# Designing a minibinder against a DUF2794 domain-containing protein

Target, from Pseudomonadota: MSESETPQSQQAGGVIAFPSPAKTPTVTFDRRELAELLNLYGRMVALGEWRDYAIDFLKDKAQFSVYRRSSEVPLYRFVKDPALAKRQGAYSVVAATGLVLKRGPDLSRVLRVVDKRLSVVS

Starting binder, 92 residues: NEEEEEEEERKEKYLEFLILFLMFIKKYADENGIPFNIQMPGPEFLKIINADSEEEFQKEMKKFGEEVYKKLGLDDNDNLWDLFEEELKKEQ

Structure prediction before any mutation:
């Protein structure tokens, strides 16, 4: 049994209290990113298109999920994955089917793929 | 339009407060080893953002804060709102 010897020593049986799970860093949305996401959410809720959202901060990504109804599958997921920042860009929009609708380095541009306000006024 | 600009300024102020609260709650949960994800139904979100007065805004924010307390397994005695207010003073 080498569980106590793994590189993930946070599971190891030490004498002193193990670090809590909350000390494991997660990917988060910053103030600007949250403002963009919540502004879009508010507009789409007011239009009757979206009903609920959930935010998840995970080890490798942050995601903002929007739902038309309380269902098992989000209508869209807006994902921030910093590992992709130097490739196709950290931000993406994923449809309920799992299809990536848009990816890029600019959250505002990526969000345009679902933002109905841009088709009317600006 | 001047009416819509005043309304948008109010909404921006309330949205900023909500964002700061969400960021604080995430920080608090991390520091205390509590798993947390944030969820808010659209109707409740609109009540906060479209509040007509500071009194209505505070009422709806308090409702949201109580839901957050339940998800974190906390009660009012943990003084989460007091800690948030202290954090806001430091950001001034």
């Amino acid at each position: 049994m080498s569980e106590s010897e793994t590189p993930q020593s946070q599971q190891a049986g030490g004498v002193i209290a193990f670090p809590s799970p909350a000390k494991t860093p997660t990917v988060t949305f910053d103030r600007r990113e949250l403002a963009e996401l919540l502004n879009l959410y508010g507009r789409m809720v007011a239009l009757g298109e979206w009903r609920d959202y959930a935010i998840d901060f995970l080890k490798d990504k942050a995601q903002f999920s929007v739902y038309r109804r309380s269902s098992e599958v989000p209508l869209y997921r807006f994902v921030k994955d910093p590992a992709l920042a130097k490739r196709q860009g950290a931000y993406s929009v994923v449809a309920a089917t799992g299809l990536v609708l848009k990816r890029g380095p600019d959250l505002s541009r990526v969000l345009r793929v679902v933002d109905k306000r841009l088709s009317v006024v600006s | 339009n001047e009416e819509e600009e005043e309304e948008e300024e109010r909404k921006e102020k309330y949205l900023e407060f909500l964002i700061l609260f969400l960021m604080f709650i995430k920080k608090y949960a991390d520091e205390n080893g509590i798993p947390f994800n944030i969820q808010m139904p659209g109707p409740e979100f609109l009540k906060i953002i479209n509040a007509d007065s500071e009194e209505e805004f505070q009422k709806e924010m308090k409702k949201f804060g109580e839901e957050v307390y339940k998800k974190l397994g906390l009660d009012d005695n943990d003084n989460l709102w007091d800690l948030f207010e202290e954090e806001l003073k430091k950001e001034q």

The site combines a helical face of the target (Arg31 to Val45), a strand (Arg51 to Phe57) and a loop around Thr26. Binder helices cover the helical face, while a short binder strand pairs with the target's. All structures here, and all gains, losses and ties, come from computation rather than measurement.

Each round makes replacements in the running best, initially the starting binder, and is compared with it.

## Round 1

What does D30F + F45M do?

Prediction: Binding is reduced, and the binder sits differently. Its Phe45, in the second helix, lay against target Leu38, Tyr41 and Gly42; flexible methionine meets Leu38, Tyr53 and Ile55 instead. Binder position 30, in the first helix, loses its faint contact with the target loop.

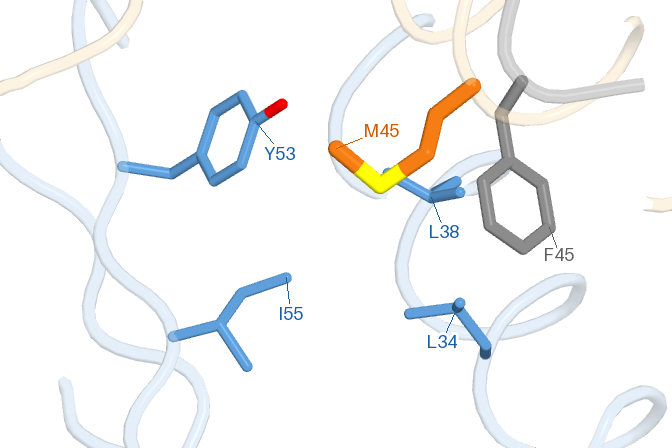
F45M near target Leu38, Tyr53 and Ile55, old binder overlaid on the new pose, with the old side chain gray, the new orange and target residues blue. Dashes in these pictures mark polar contacts in a single prediction; the text goes by what most predictions agree on, which may be fewer bonds.

## Round 2

How does I19Y + G33M fare?

Prediction: It reduces binding. Ile19, in the binder's first helix, covered target Arg31, Leu34, Ala35 and Leu38. Tyrosine reaches Asp30 but gives up Ala35 and Leu38, suggesting the ring fits poorly. Binder Met23 also loses its contacts, while loop position 33 stays marginal.

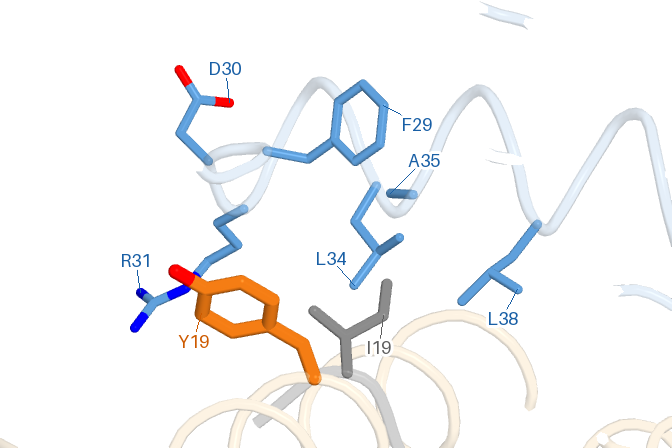
I19Y with target Asp30, Arg31, Leu34, Ala35 and Leu38.

## Round 3

What follows from I19A + P41S?

Prediction: Binding is reduced. Binder Ala19 keeps only target Leu34, probably leaving a hydrophobic patch underfilled despite new contacts from neighboring binder residues. In the binder's loop, Ser41 skims the target as proline did.

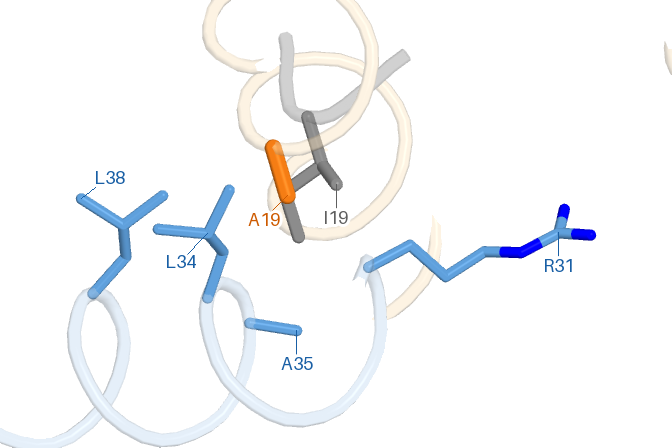
I19A with target Arg31, Leu34, Ala35 and Leu38.

## Round 4

What about L15M + G42Q?

Prediction: Binding is greatly reduced, with no reliable placement of the binder. Its Leu15 rested on target Leu38, and its Gly42, in the second helix, made backbone hydrogen bonds to target Tyr41 and Arg51. That close approach may leave no room for glutamine.

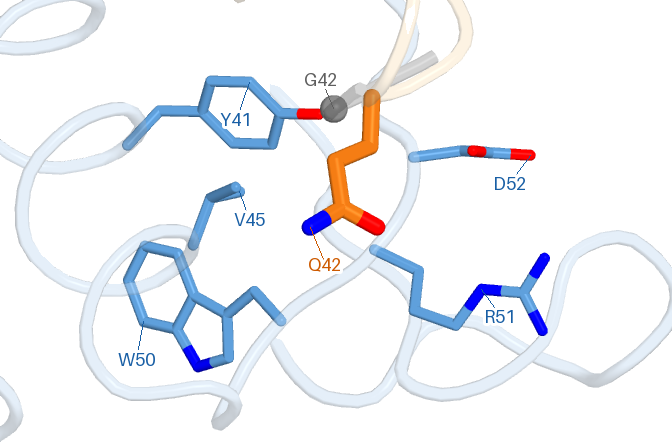
G42Q with target Tyr41, Val45, Arg51 and Asp52.

## Round 5

How does D30F + N37V compare?

Prediction: Binding is sharply reduced, and the pose becomes uncertain. Binder Asp30 only brushed the target loop, and Asn37 the target strand. Both polar side chains become hydrophobic, but such faint contacts do not explain the loss.

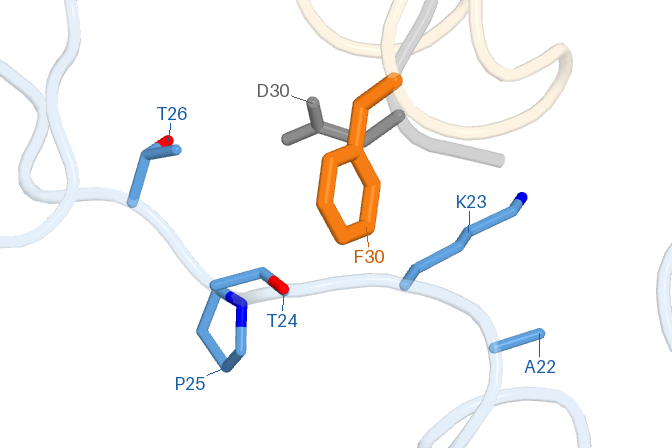
D30F with target Ala22, Lys23 and Thr26.

## Round 6

What happens with I19V + D30W?

Prediction: Binding is much reduced, leaving no dependable pose. Valine shortens the binder side chain that covered target Leu34 and Leu38, while tryptophan puts a large ring near the target loop. Either could be responsible.

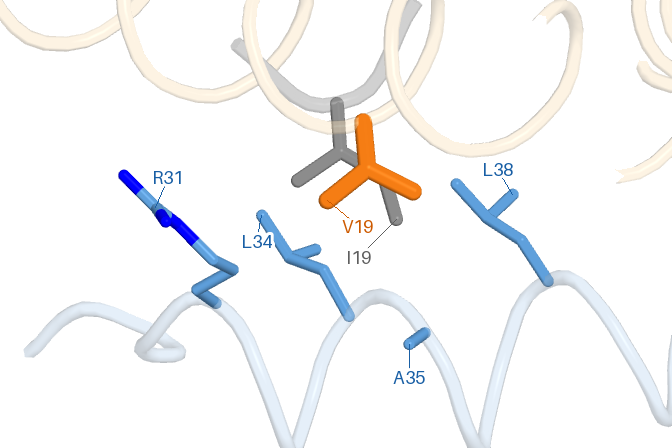
I19V with target Arg31, Leu34, Ala35 and Leu38, the variant overlaid on the earlier pose.

## Round 7

What is the effect of L20Y + G42Q?

Prediction: The pair greatly reduces binding, and the complex cannot be modelled with confidence. Binder Leu20 lay against target Arg31. Glutamine at binder position 42 has now accompanied a large loss with different partners, strengthening the suspicion of crowding.

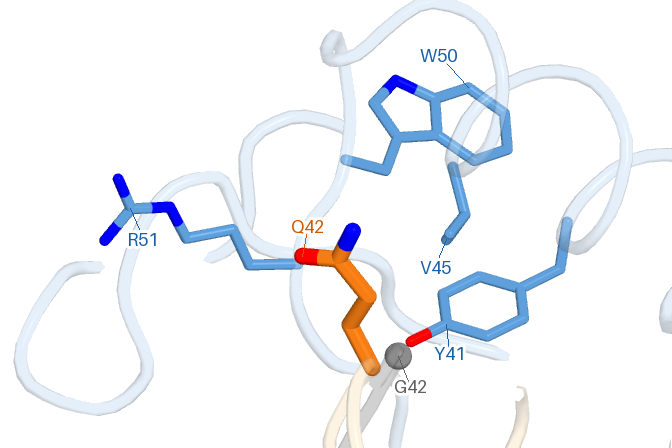
G42Q with target Tyr41, Val45, Trp50 and Arg51.

## Round 8

Where does N32H + P41L lead?

Prediction: Binding is essentially unchanged. Binder Leu41 settles against target Asp52, and position 32 loses its faint touch on target Ala22. Leucine offers a carboxylate little, which may explain why the added contact brings no gain. The starting binder remains the running best.

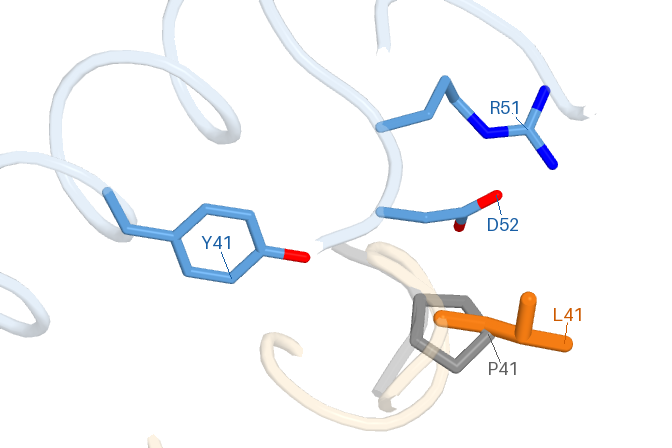
P41L with target Tyr41, Arg51 and Asp52.

## Round 9

What does G42E + L46G do?

Prediction: Binding is severely reduced, with no trustworthy pose. Glutamate adds bulk and charge where the binder's backbone met target Tyr41 and Arg51. Glycine removes the leucine that covered target Val45 and may loosen the binder's second helix.

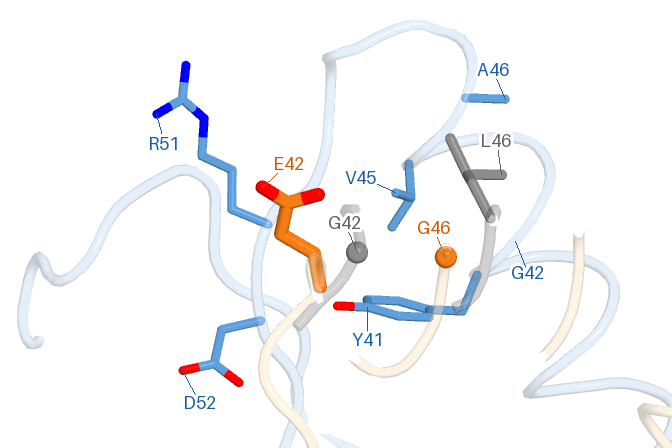
G42E + L46G with target Tyr41, Val45, Arg51 and Asp52.

## Round 10

How does I19Y + K26I fare?

Prediction: Binding is greatly reduced, and the binder's placement is unclear. Lys26, in its first helix, hydrogen-bonded to target Thr26 and lay along Phe57. An isoleucine side chain cannot make that bond, possibly compounding a poor tyrosine fit at binder position 19.

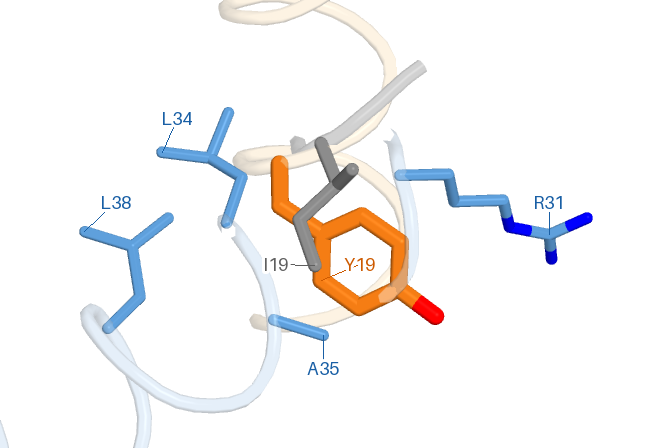
I19Y with target Arg31, Leu34, Ala35 and Leu38.

## Round 11

What comes of N37R + F45G?

Prediction: Binding is strongly reduced, without a settled pose. Arginine could in principle pair with target Asp56, but glycine strips away the binder ring that covered target Leu38, Tyr41 and Gly42. That loss may mask whatever arginine does.

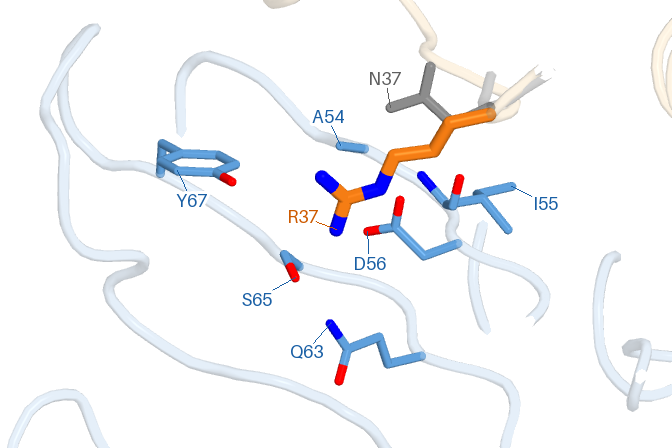
N37R with target Ala54, Ile55 and Asp56, the variant overlaid on the earlier pose.

## Round 12

What about E12Q + N37H?

Prediction: Binding is greatly improved. In the binder's first helix, Gln12 hydrogen-bonds to target Asn39, where glutamate had no steady contact. In its loop, His37 hydrogen-bonds to target Asp56, which asparagine only grazed.

Both new side chains can donate hydrogen bonds, suiting these amide and carboxylate partners, though their contributions cannot be separated. The gain comes despite binder Met23 leaving target Leu34 and binder Met40 losing its bond to target Tyr41. This becomes the running best.

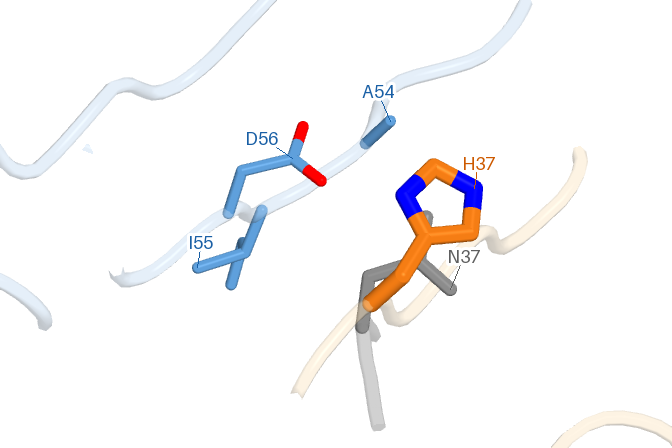
N37H with target Ala54, Ile55 and Asp56.

## Round 13

How does F36L + F45M compare?

Prediction: Binding is reduced. Phe36, in the binder's loop, spanned target Ile55 and Phe57; leucine reaches only Phe57. Binder Met45 keeps target Leu38 and Tyr41 but loses Gly42. Broad aromatic rings seem to cover these surfaces better.

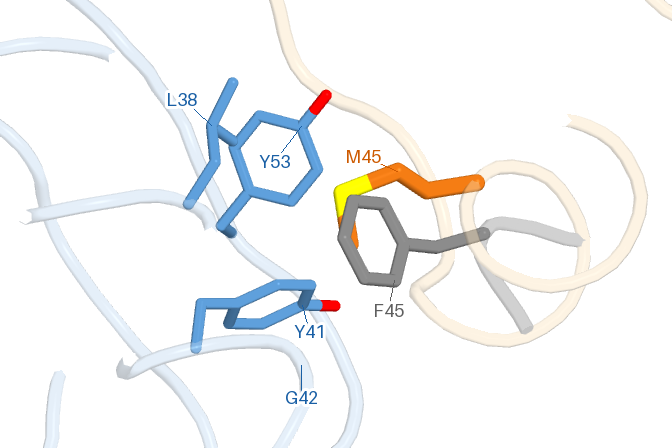
F45M with target Leu38, Tyr41, Gly42 and Tyr53.

## Round 14

What follows from I19R + L20M?

Prediction: Binding is sharply reduced. Binder Arg19 loses target Ala35 and Leu38 and brings positive charge near target Arg31, a likely mismatch. Binder positions 20 and 23 both lose touch with that arginine.

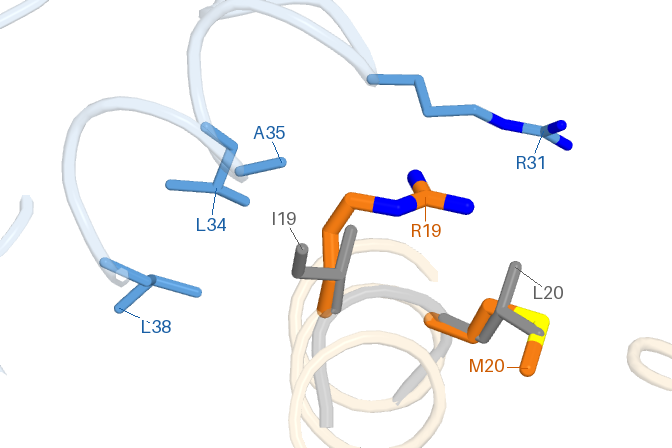
I19R + L20M with target Arg31, Leu34, Ala35 and Leu38.

## Round 15

What happens with L22I + P41S?

Prediction: This improves binding. In the binder's first helix, Leu22 only skimmed target Leu38, Tyr53 and Ile55; isoleucine, branching closer to the backbone, nestles against Ile55. Binder Ser41 remains marginal. The contacts point to position 22, but serine could help by changing the loop's flexibility. Both replacements join the running best.

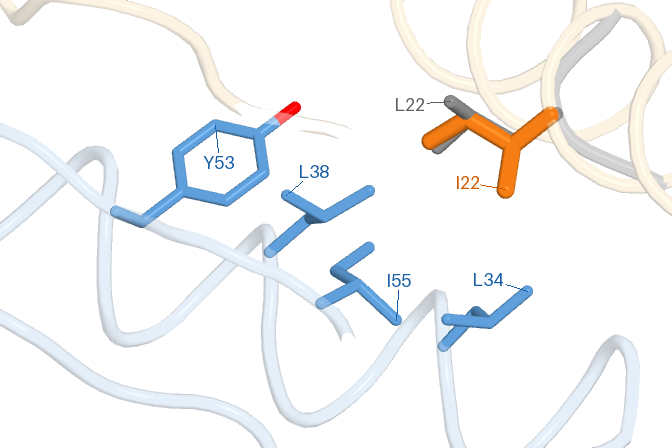
L22I with target Leu34, Leu38, Tyr53 and Ile55.

## Round 16

What is the effect of F36E + G42P?

Prediction: Binding is greatly reduced, and the pose shifts. Charged Glu36 on the binder abandons hydrophobic target Ile55 and Phe57. Binder Pro42, lacking a backbone NH, leans on target Leu38 and Tyr41 and loses glycine's hydrogen bonds to Tyr41, Arg51 and Asp52.

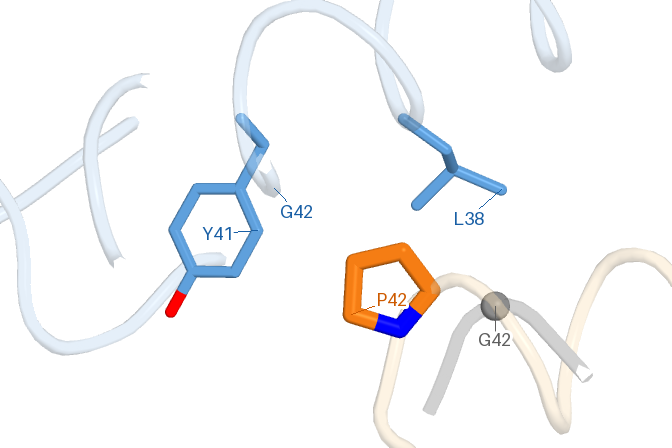
G42P with target Leu38, Tyr41 and Gly42, the old binder overlaid on the new pose.

## Round 17

Where does K26N + Q39I lead?

Prediction: Binding is reduced. Binder Asn26 still meets target Phe57 but loses the hydrogen bond to Thr26, probably for lack of reach. On the binder's strand, Ile39 only grazes target Ala54, against which glutamine rested.

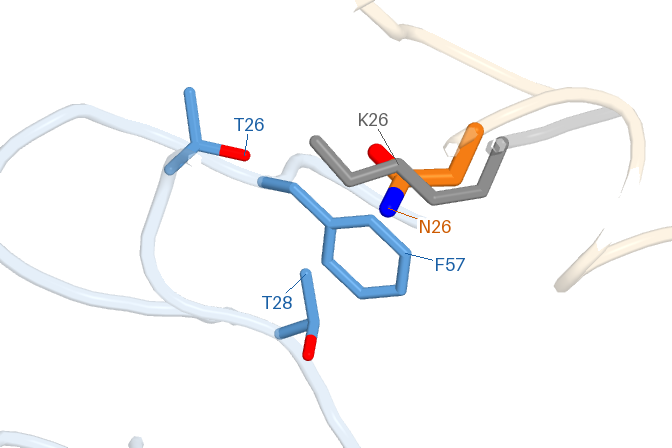
K26N with target Thr26, Thr28 and Phe57.

## Round 18

What does E31D + L46M do?

Prediction: It leaves binding about unchanged. Both replacements are conservative: binder Asp31 stays at the fringe near target Lys23, and binder Met46 covers target Val45 as leucine did. Neither is carried forward.

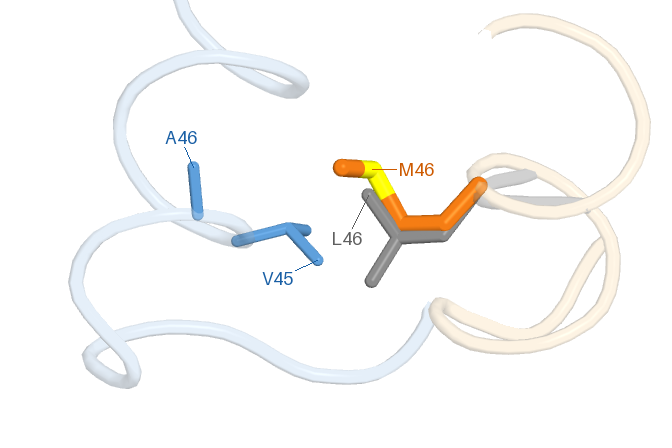
L46M with target Val45 and Ala46.

## Round 19

How does I22M + F45Y fare?

Prediction: Binding is reduced. Binder Met22 extends beyond target Ile55 to Leu38 and Tyr53, and binder Tyr45 adds a hydrogen bond to the backbone of target Leu38. These added contacts do not explain the loss; ordering a flexible chain or burying a hydroxyl may cost more than it returns.

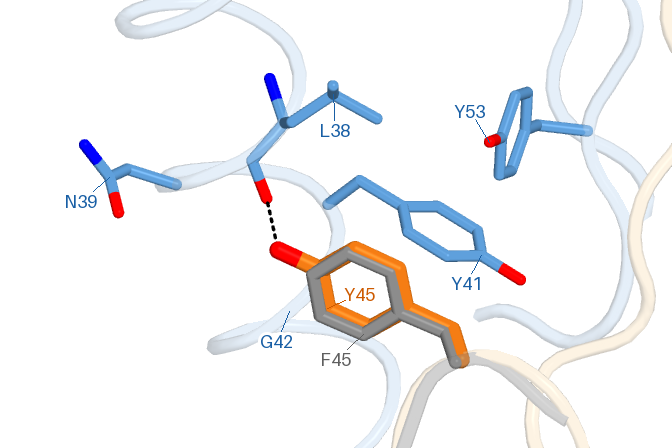
F45Y with target Leu38, Tyr41 and Gly42, the old binder overlaid on the new pose.

## What this target wants

The best design comes from round 15 and carries E12Q + L22I + N37H + P41S. Its interface is confidently modelled, and its predicted binding is greatly improved over the start.

Final binder: NEEEEEEEERKQKYLEFLILFIMFIKKYADENGIPFHIQMSGPEFLKIINADSEEEFQKEMKKFGEEVYKKLGLDDNDNLWDLFEEELKKEQ

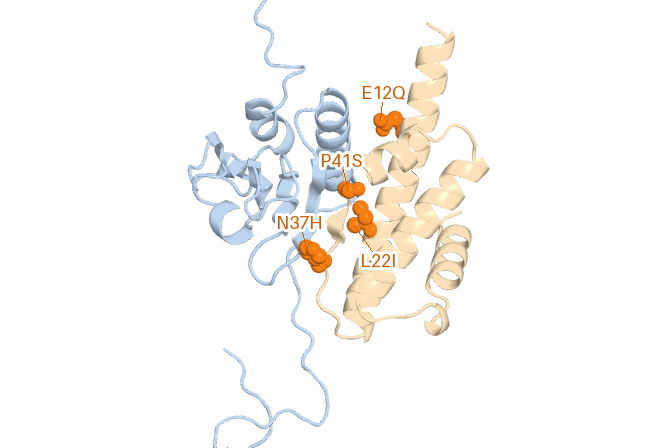
The final complex, target pale blue and binder pale orange, with side chains that differ from the start as orange spheres.

Because replacements came in pairs, single-position preferences are inferences. The predictions favor a closely fitted hydrophobic center: binder Ile19 over target Leu34, Ala35 and Leu38, with Leu15 alongside, and binder Ile22 against target Ile55. They favor phenylalanine at binder position 36, over target Ile55 and Phe57, and at 45, over target Tyr41 and Gly42. Leucine or methionine at binder position 46 can cover target Val45.

Around that center, the favored design pairs binder Gln12 with target Asn39, His37 with target Asp56, Lys26 with target Thr26, and Glu16 with target Arg31 in a salt bridge. Backbone bonds join binder Ile38 and Met40 to the target strand, and binder Gly42 to target Tyr41, Arg51 and Asp52. Binder position 41 appears more tolerant.

The predictions argue against replacing binder Gly42, putting smaller, aromatic or charged residues at 19, shortening Lys26, giving up phenylalanine at 36 or 45, and adding aromatic bulk at 30.